The target was a secretion system C-terminal sorting domain-containing protein from a candidate division Zixibacteria bacterium, possibly a single domain of it: MDSFLNTLNAQTTISYSLPKASLVTIDIYDLLGRKLETLVESNQEAGCYSVVWDAKDRSSGIYLCRIKAGEMSISRKMVLLK

The starting binder was a 124-residue nanobody: EVQLVESGGGLVRAGGSLRLSCAASLRGSPFRIEIMGWFRQDPGKEREFVAAIDWDEGITSYPDSVKGRFTISKDNARNAVYLQMNNLKPEDTAVYYCAVIPLNLGSPSDYYYWGQGTQVTVSS

Computed backbone of the complex, before any changes:
Amino acid sequence: MDSFLNTLNAQTTISYSLPKASLVTIDIYDLLGRKLETLVESNQEAGCYSVVWDAKDRSSGIYLCRIKAGEMSISRKMVLLK
Amino acid sequence: EVQLVESGGGLVRAGGSLRLSCAASLRGSPFRIEIMGWFRQDPGKEREFVAAIDWDEGITSYPDSVKGRFTISKDNARNAVYLQMNNLKPEDTAVYYCAVIPLNLGSPSDYYYWGQGTQVTVSS
């Protein structure tokens, strides 16, 4: 599984769904594994969600997004083209 | 098991070129390569990002310090990446490491798969 995002004005939308209430953390990392920012850190009810990453101050390139909900975690590569 | 084998390092005069190669072996592993890249490190300093390539679309990423001088490329059939380094400067002297970046970790570099490193020395 992979995903590529080509953003206008360096914004991209991260969509996810929760089957049950969870503590959700969404972090953006650079390729050195350093955390650049946290987009979400809150308890959320079951449902469908979207969050916008505003990357206008970031260089073009490849970034990593980690979505953690309770004990489950997924990561996606995010491509910023300017 | 993921193993990375690097080659192509050496000594070169400023303004010269080198081409690094790295092949990944995924022996017995269901692991899929998503991103491969090159990093470098001087003794006593933090590791620096040099280049990365997305395995599916081939989209590349470089820091400003090497943009326009270095080019990463890939060969999916061989599970290999290459780094063409042109117009080398003494500041490019470092040990260069190949890496496979697993998406399922999405975390600090300690979870990456690293090669042994190859020395690049650029003399003035």
């Amino acid at each position: 599984m992979d995903s590529f995002l080509n953003t206008l004005n360096a914004q991209t939308t991260i969509s996810y769904s929760l089957p049950k209430a969870s503590l959700v953390t969404i972090d953006i990392y650079d390729l050195l594994g350093r955390k650049l920012e946290t987009l979400v850190e809150s308890n959320q009810e079951a449902g469908c969600y979207s969050v916008v990453w505003d990357a206008k101050d970031r260089s073009s390139g490849i970034y990593l997004c980690r979505i953690k909900a309770g004990e489950m975690s997924i990561s996606r590569k995010m491509v910023l083209l300017k | 098991e993921v193993q990375l084998v690097e080659s192509g390092g050496g000594l070169v005069r400023a303004g010269g070129s080198l081409r690094l190669s790295c092949a990944a072996s995924l022996r017995g592993s269901p692991f899929r390569i998503e991103i491969m890249g090159w990093f470098r490190q001087d003794p006593g300093k933090e590791r620096e990002f040099v280049a990365a390539i997305d395995w599916d679309e081939g989209i590349t990423s470089y820091p400003d310090s090497v943009k326009g001088r270095f080019t990463i490329s890939k060969d999916n059939a061989r599970n290999a990446v290459y780094l063409q380094m042109n117009n080398l400067k003494p500041e490019d002297t470092a040990v260069y490491y190949c890496a496979v970046i697993p998406l399922n970790l999405g975390s600090p570099s300690d979870y990456y798969y690293w090669g042994q490193g190859t020395q690049v020395t650029v003399s003035s």

Numbering runs sequentially along each chain, not by an antibody scheme. All structures, and the binding outcomes drawn from them, were computed rather than measured.

The site combined target strands with a hydrophobic loop. Binder F39 and F49 covered the loop's L31 and L32, with binder Y112 also against L31. On the strands, binder I35 and S61 met target I62, while binder E34, D54 and D56 formed salt bridges with target K77.

## Step 1: G106K

The bottom line on G106K was essentially unchanged predicted binding. In CDR3, glycine had grazed target R66 and S75. Lysine hydrogen-bonded to R66 through its backbone, to no evident benefit, and was not kept.

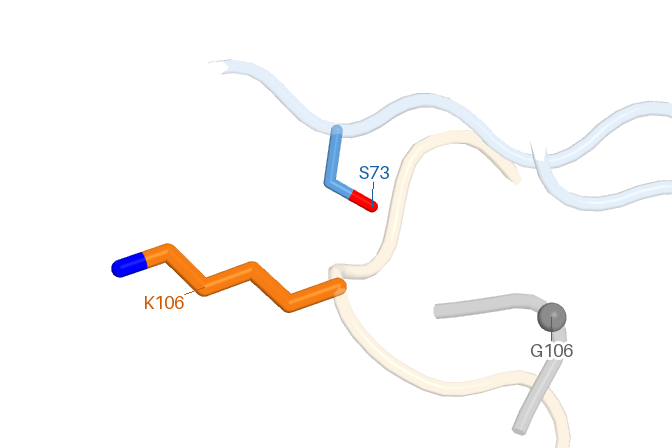
G106K near target S73, with the old binder laid onto the new pose, the old residue gray, the new orange and the target blue. In every panel, a dashed line is a polar contact in that particular model; the discussion ignores those that don't recur across predictions.

## Step 2: D56H

The D56H variant probably bound about as strongly, by prediction, and was set aside. This CDR2 position traded its salt bridge with target K77 for a glancing contact. Binder E34 and D54 may have sufficed to balance the lysine's charge.

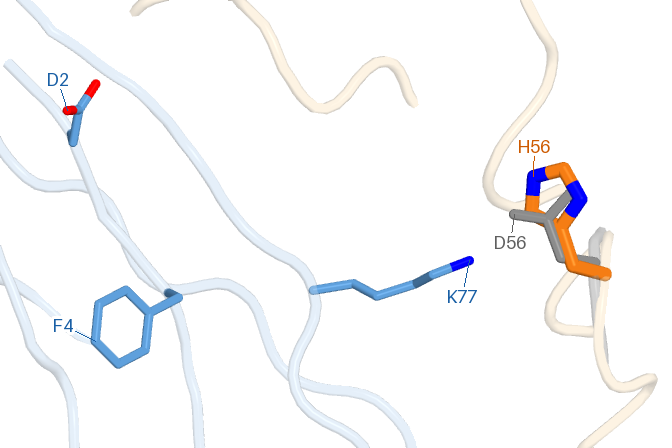
D56H with target D2, F4 and K77.

## Step 3: P102A

The P102A variant was expected to bind more tightly and became the running best. Neither residue at this CDR3 position steadily touched the target, but neighboring binder L103 gained packing against target S75. Removing proline's backbone constraint may have let the loop settle better.

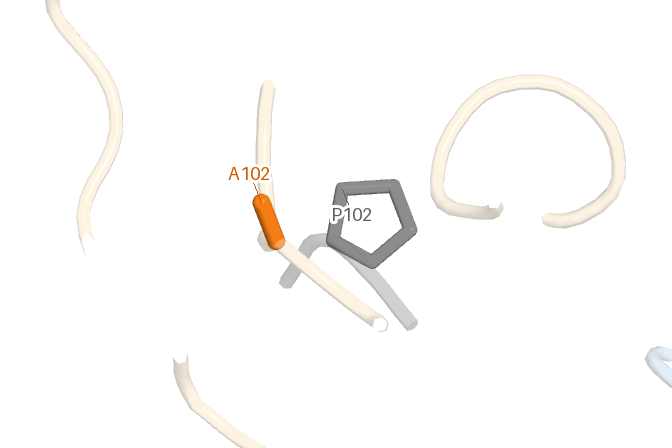
P102A, with no target residue close enough to draw.

## Step 4: I35M, N104F and G106V

In this model, I35M, N104F and G106V appeared to leave the binder far worse at binding. Binder I35, in CDR1, had rested against target I62 and K77, whereas N104 and G106 had made little or no contact. The variant could not be placed reliably, and no single mutation could be blamed.

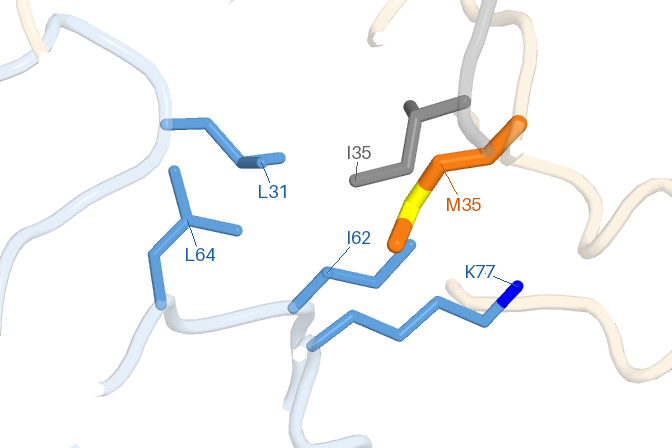
I35M with target L31, I62, L64 and K77.

## Step 5: P108E

The model indicated that P108E weakened the interface. The CDR3 proline had lain against target Y29, while glutamate found no steady partner. Losing that ring-to-ring contact plausibly explained the decline, and proline stayed.

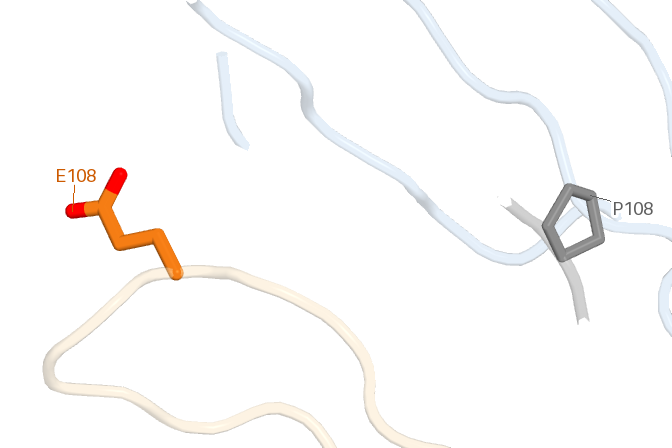
P108E, with the old binder laid onto the new pose and no target residue near enough to draw.

## Step 6: E34S

Predicted binding after E34S was about the same, and the mutation was not adopted. This CDR1 position kept its backbone hydrogen bond to target K77 but lost the salt bridge, and binder I59 lost its packing against target L81. Neither lost contact seemed essential.

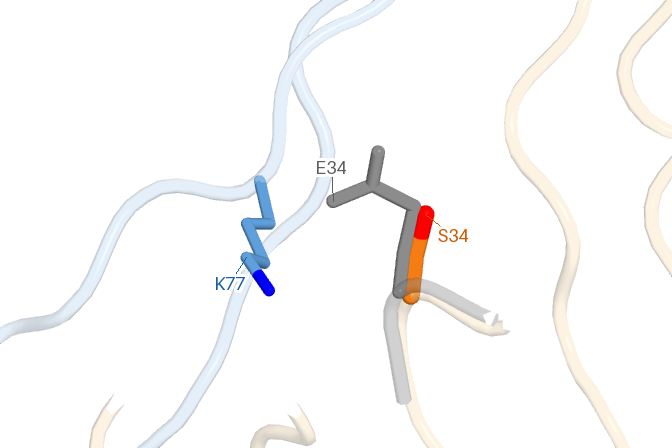
E34S with target K77.

## Step 7: L103M

The verdict on L103M was poorer predicted binding. Methionine retained this CDR3 position's packing against target S75, R76 and K77 and also reached target L64. Binder I59 lost target L81, but that had been tolerated in step 6, so the contacts left the decline unexplained.

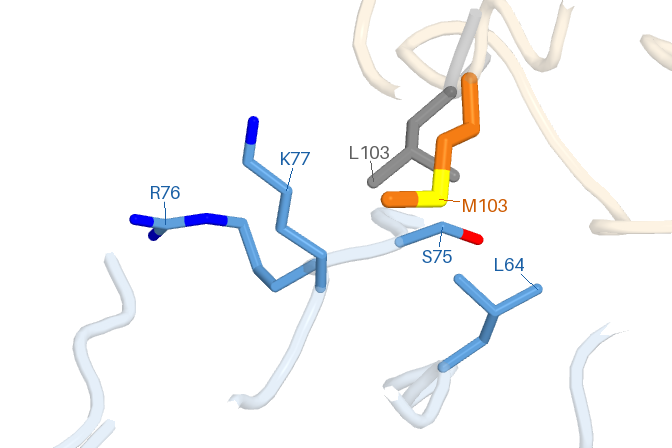
L103M with target L64, S75, R76 and K77.

## Step 8: S107D

As modelled, the S107D variant probably bound about as strongly, and it was not retained. Serine in CDR3 had brushed target R66; aspartate formed a salt bridge with it, and binder G106 gained a backbone hydrogen bond to target S73. The cost of stripping water from the charges may have cancelled these gains.

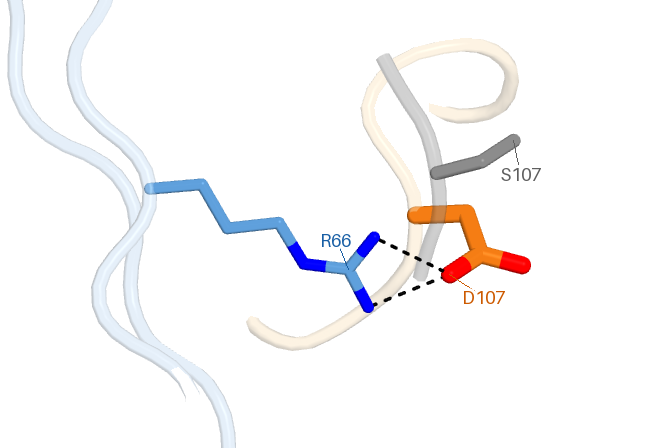
S107D with target R66.

## Step 9: I53F, S61R and Y111F

The I53F, S61R and Y111F variant was expected to bind far less tightly than the running best, and had no dependable pose. In CDR2, I53 had grazed target I62 and S61 had nestled against target G61 and I62. In CDR3, Y111 had hydrogen-bonded to target S75. Crowding or the missing tyrosine hydroxyl could have been responsible.

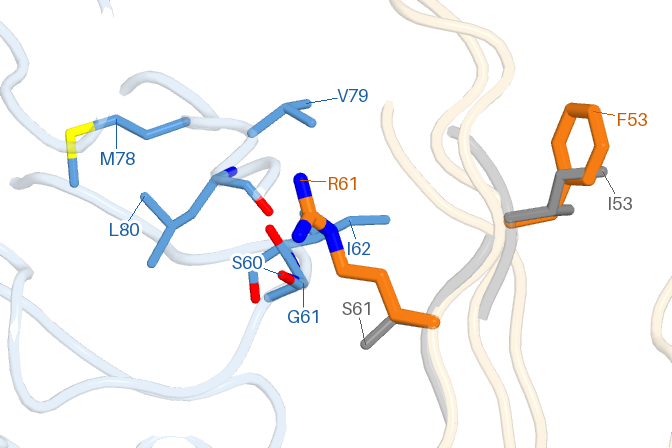
S61R and I53F laid onto the earlier pose, near target S60, G61, I62 and V79.

## Step 10: I35Y, I59A and Y112V

In this model, I35Y, I59A and Y112V appeared to make binding much worse, leaving no convincing complex. Binder I35 had contacted target I62 and K77, binder I59 target V79 and L81, and binder Y112 target L31. Resizing these side chains together probably spoiled the hydrophobic fit.

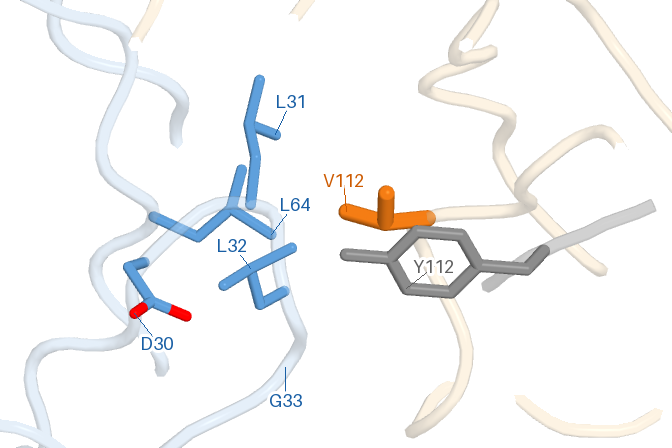
Y112V with target D30 to G33 and L64.

## Step 11: S107Q, P108I and Y112L

According to the model, S107Q, P108I and Y112L greatly weakened the interface. The original CDR3 residues had touched target R66 (lightly), Y29 and L31, respectively. The variant's placement was uncertain, and the mutations' effects could not be separated.

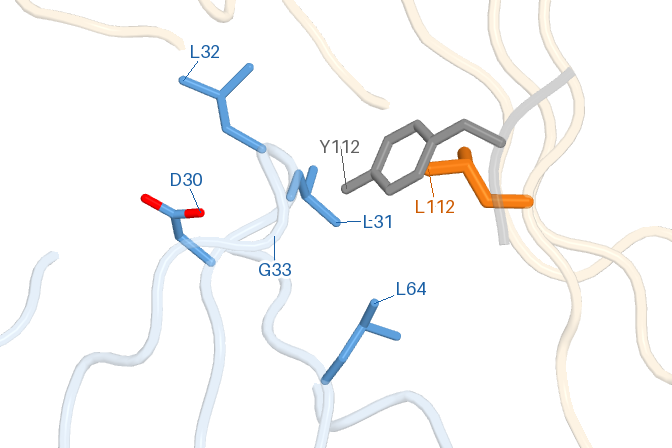
Y112L with target D30 to G33 and L64.

## Step 12: P108H

Computed binding after P108H was far weaker, with no reliable pose. Histidine apparently could not replace proline's fit against target Y29, its restraint on the loop, or both.

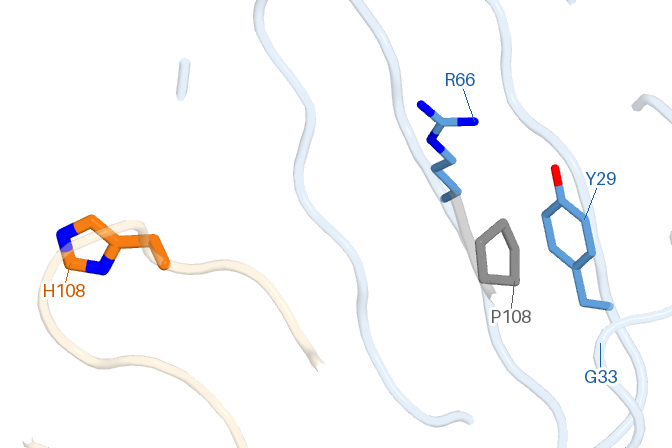
P108H laid onto the earlier pose, with target Y29, G33 and R66.

## Step 13: W55Y, I101V and Y111F

The net result of W55Y, I101V and Y111F was much poorer predicted binding, without a trustworthy pose. Binder W55 and I101 had only skimmed target K77 and L31, respectively, while Y111 had packed against and hydrogen-bonded to target S75. Y111F, shared with step 9, was a suspect but was never tested alone.

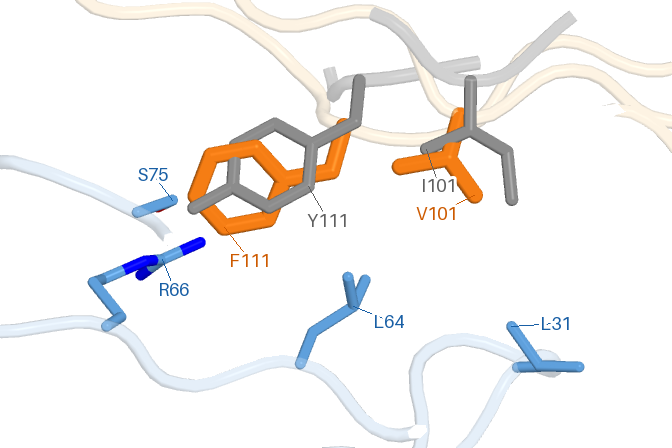
Y111F and I101V with target L31, L64, R66 and S75.

## Step 14: E34S, L103W and Y112F

The E34S, L103W and Y112F variant probably bound far less strongly, as the prediction found no settled complex. E34S alone had been tolerated. Suspicion therefore fell on tryptophan's bulk beside target S75 to K77, or on losing the hydrogen bond from binder Y112 to the backbone of target L31.

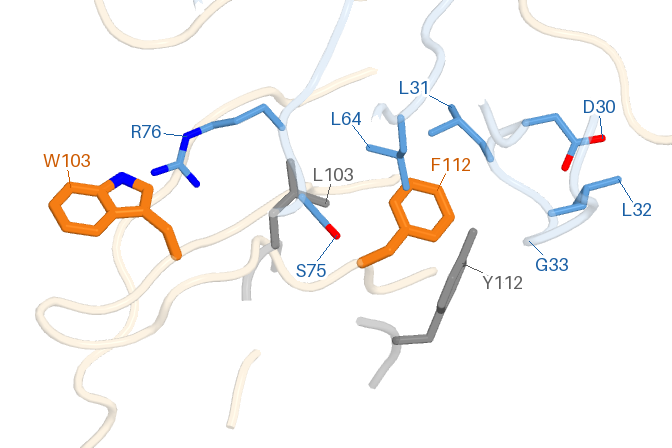
Y112F and L103W with target L31, L64, S75 and R76.

## Step 15: Y112L

The Y112L variant was expected to bind far less tightly than the running best, and could not be positioned with confidence. Tyrosine had both leaned on target L31 and hydrogen-bonded to its backbone. Leucine has neither ring nor hydroxyl, suggesting that hydrophobicity alone was insufficient. This mutation by itself could have accounted for step 11.

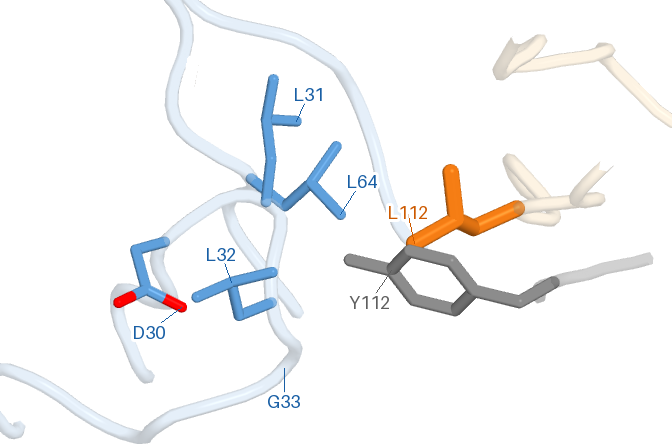
Y112L beside target L31, L32 and L64.

## Step 16: P108Q

In this model, P108Q appeared to leave the binder much worse at binding, with its pose unresolved. Glutamine is uncharged, so step 5's decline probably reflected more than charge. In this arrangement, the loop seemed to favor proline against target Y29.

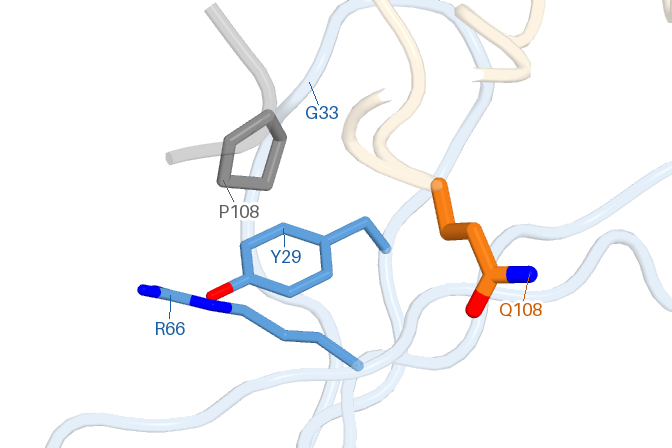
P108Q laid onto the earlier pose, with target Y29, G33 and R66.

## Step 17: D110L

The model indicated that D110L strengthened the interface, and it joined P102A in the running best. Aspartate had lacked a steady partner, whereas leucine packed against target S75 and R76 and made a backbone hydrogen bond to S75. Binder L103 gave up its packing on that strand. Binder P108 now lay against target I74 and paired backbones with S75, while framework R47 reached target L32. CDR3 had apparently rearranged along the strand.

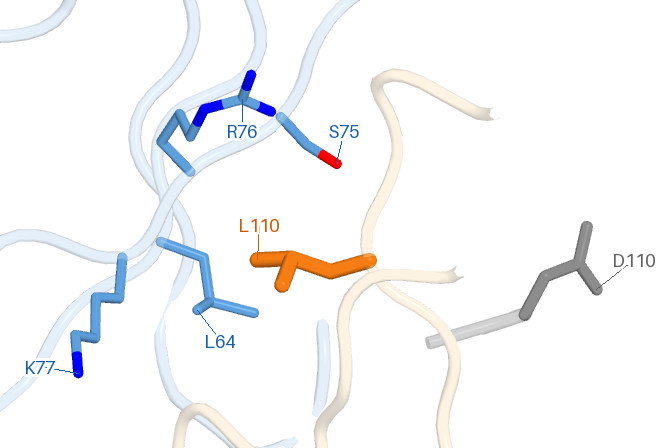
D110L, with the old binder laid onto the new pose, beside target L64, S75, R76 and K77.

## Step 18: G28T, P30N and P108E

Predicted binding after G28T, P30N and P108E was stronger, and all were carried forward. Positions 28 and 30, in CDR1, made no steady contact before or after. Binder E108 preserved proline's packing against target I74 and backbone hydrogen bonds to target S75 and R76, and added a salt bridge with R76. The rearranged loop may have given glutamate the partner it lacked in step 5, although the CDR1 mutations could also have contributed.

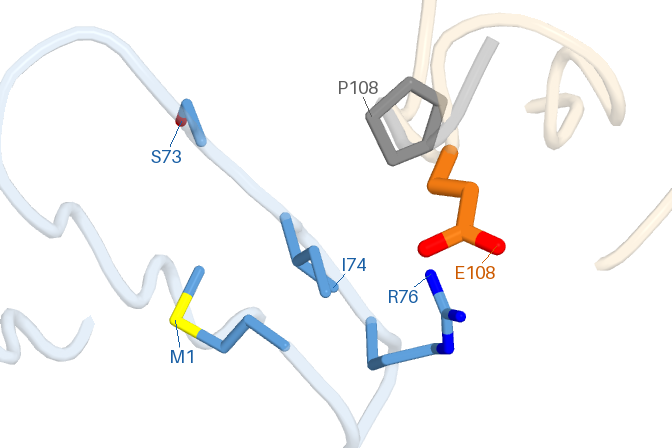
P108E with target M1, S73, I74 and R76.

## Step 19: L110Y

The bottom line on L110Y was poorer predicted binding, so leucine stayed. Tyrosine extended the packing to target L64 and K77 and hydrogen-bonded to the K77 backbone. However, the backbone hydrogen bonds from binder 110 to target S75 and from binder E108 to target R76 disappeared. The larger ring may have pried the loop from the strand.

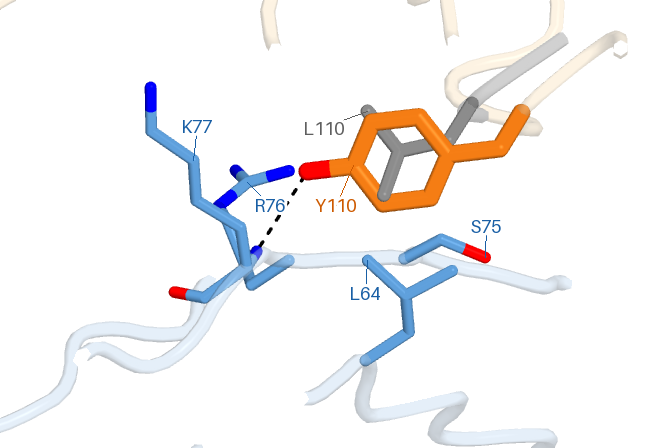
L110Y with target L64, S75, R76 and K77.

## The final design and the target's preferences

The overall best design carried G28T, P30N, P102A, P108E and D110L. Its interface was confidently modelled, and it was predicted to bind far better than the start.

Its sequence was: EVQLVESGGGLVRAGGSLRLSCAASLRTSNFRIEIMGWFRQDPGKEREFVAAIDWDEGITSYPDSVKGRFTISKDNARNAVYLQMNNLKPEDTAVYYCAVIALNLGSESLYYYWGQGTQVTVSS

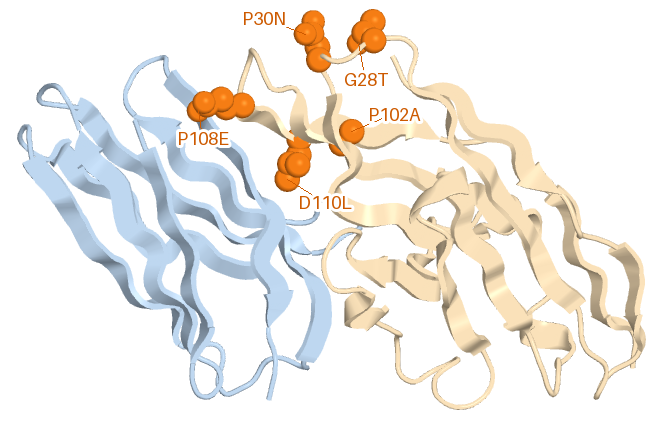
The final complex, with the target pale blue, the binder pale orange and side chains differing from the start as orange spheres.

The predictions favored aromatic cover for target L31 and L32, supplied by binder F39 and F49, which were never varied, and by Y112, which also bonded to the target backbone. Aliphatic I35 and I59 and small S61 covered the surface around target I62 and V79, though they were mutated only in combinations. Acidic binder residues surrounded target K77, but the charge of either E34 or D56 could be spared.

Along target I74 to R76, the predictions favored a CDR3 held by backbone hydrogen bonds, with alanine at 102, leucine at 110 and, once that leucine was present, glutamate at 108 facing R76. They disfavored leucine at 112, methionine at 103, tyrosine at 110 and replacing P108 while it rested on target Y29. Extra contacts alone did not ensure better predicted binding.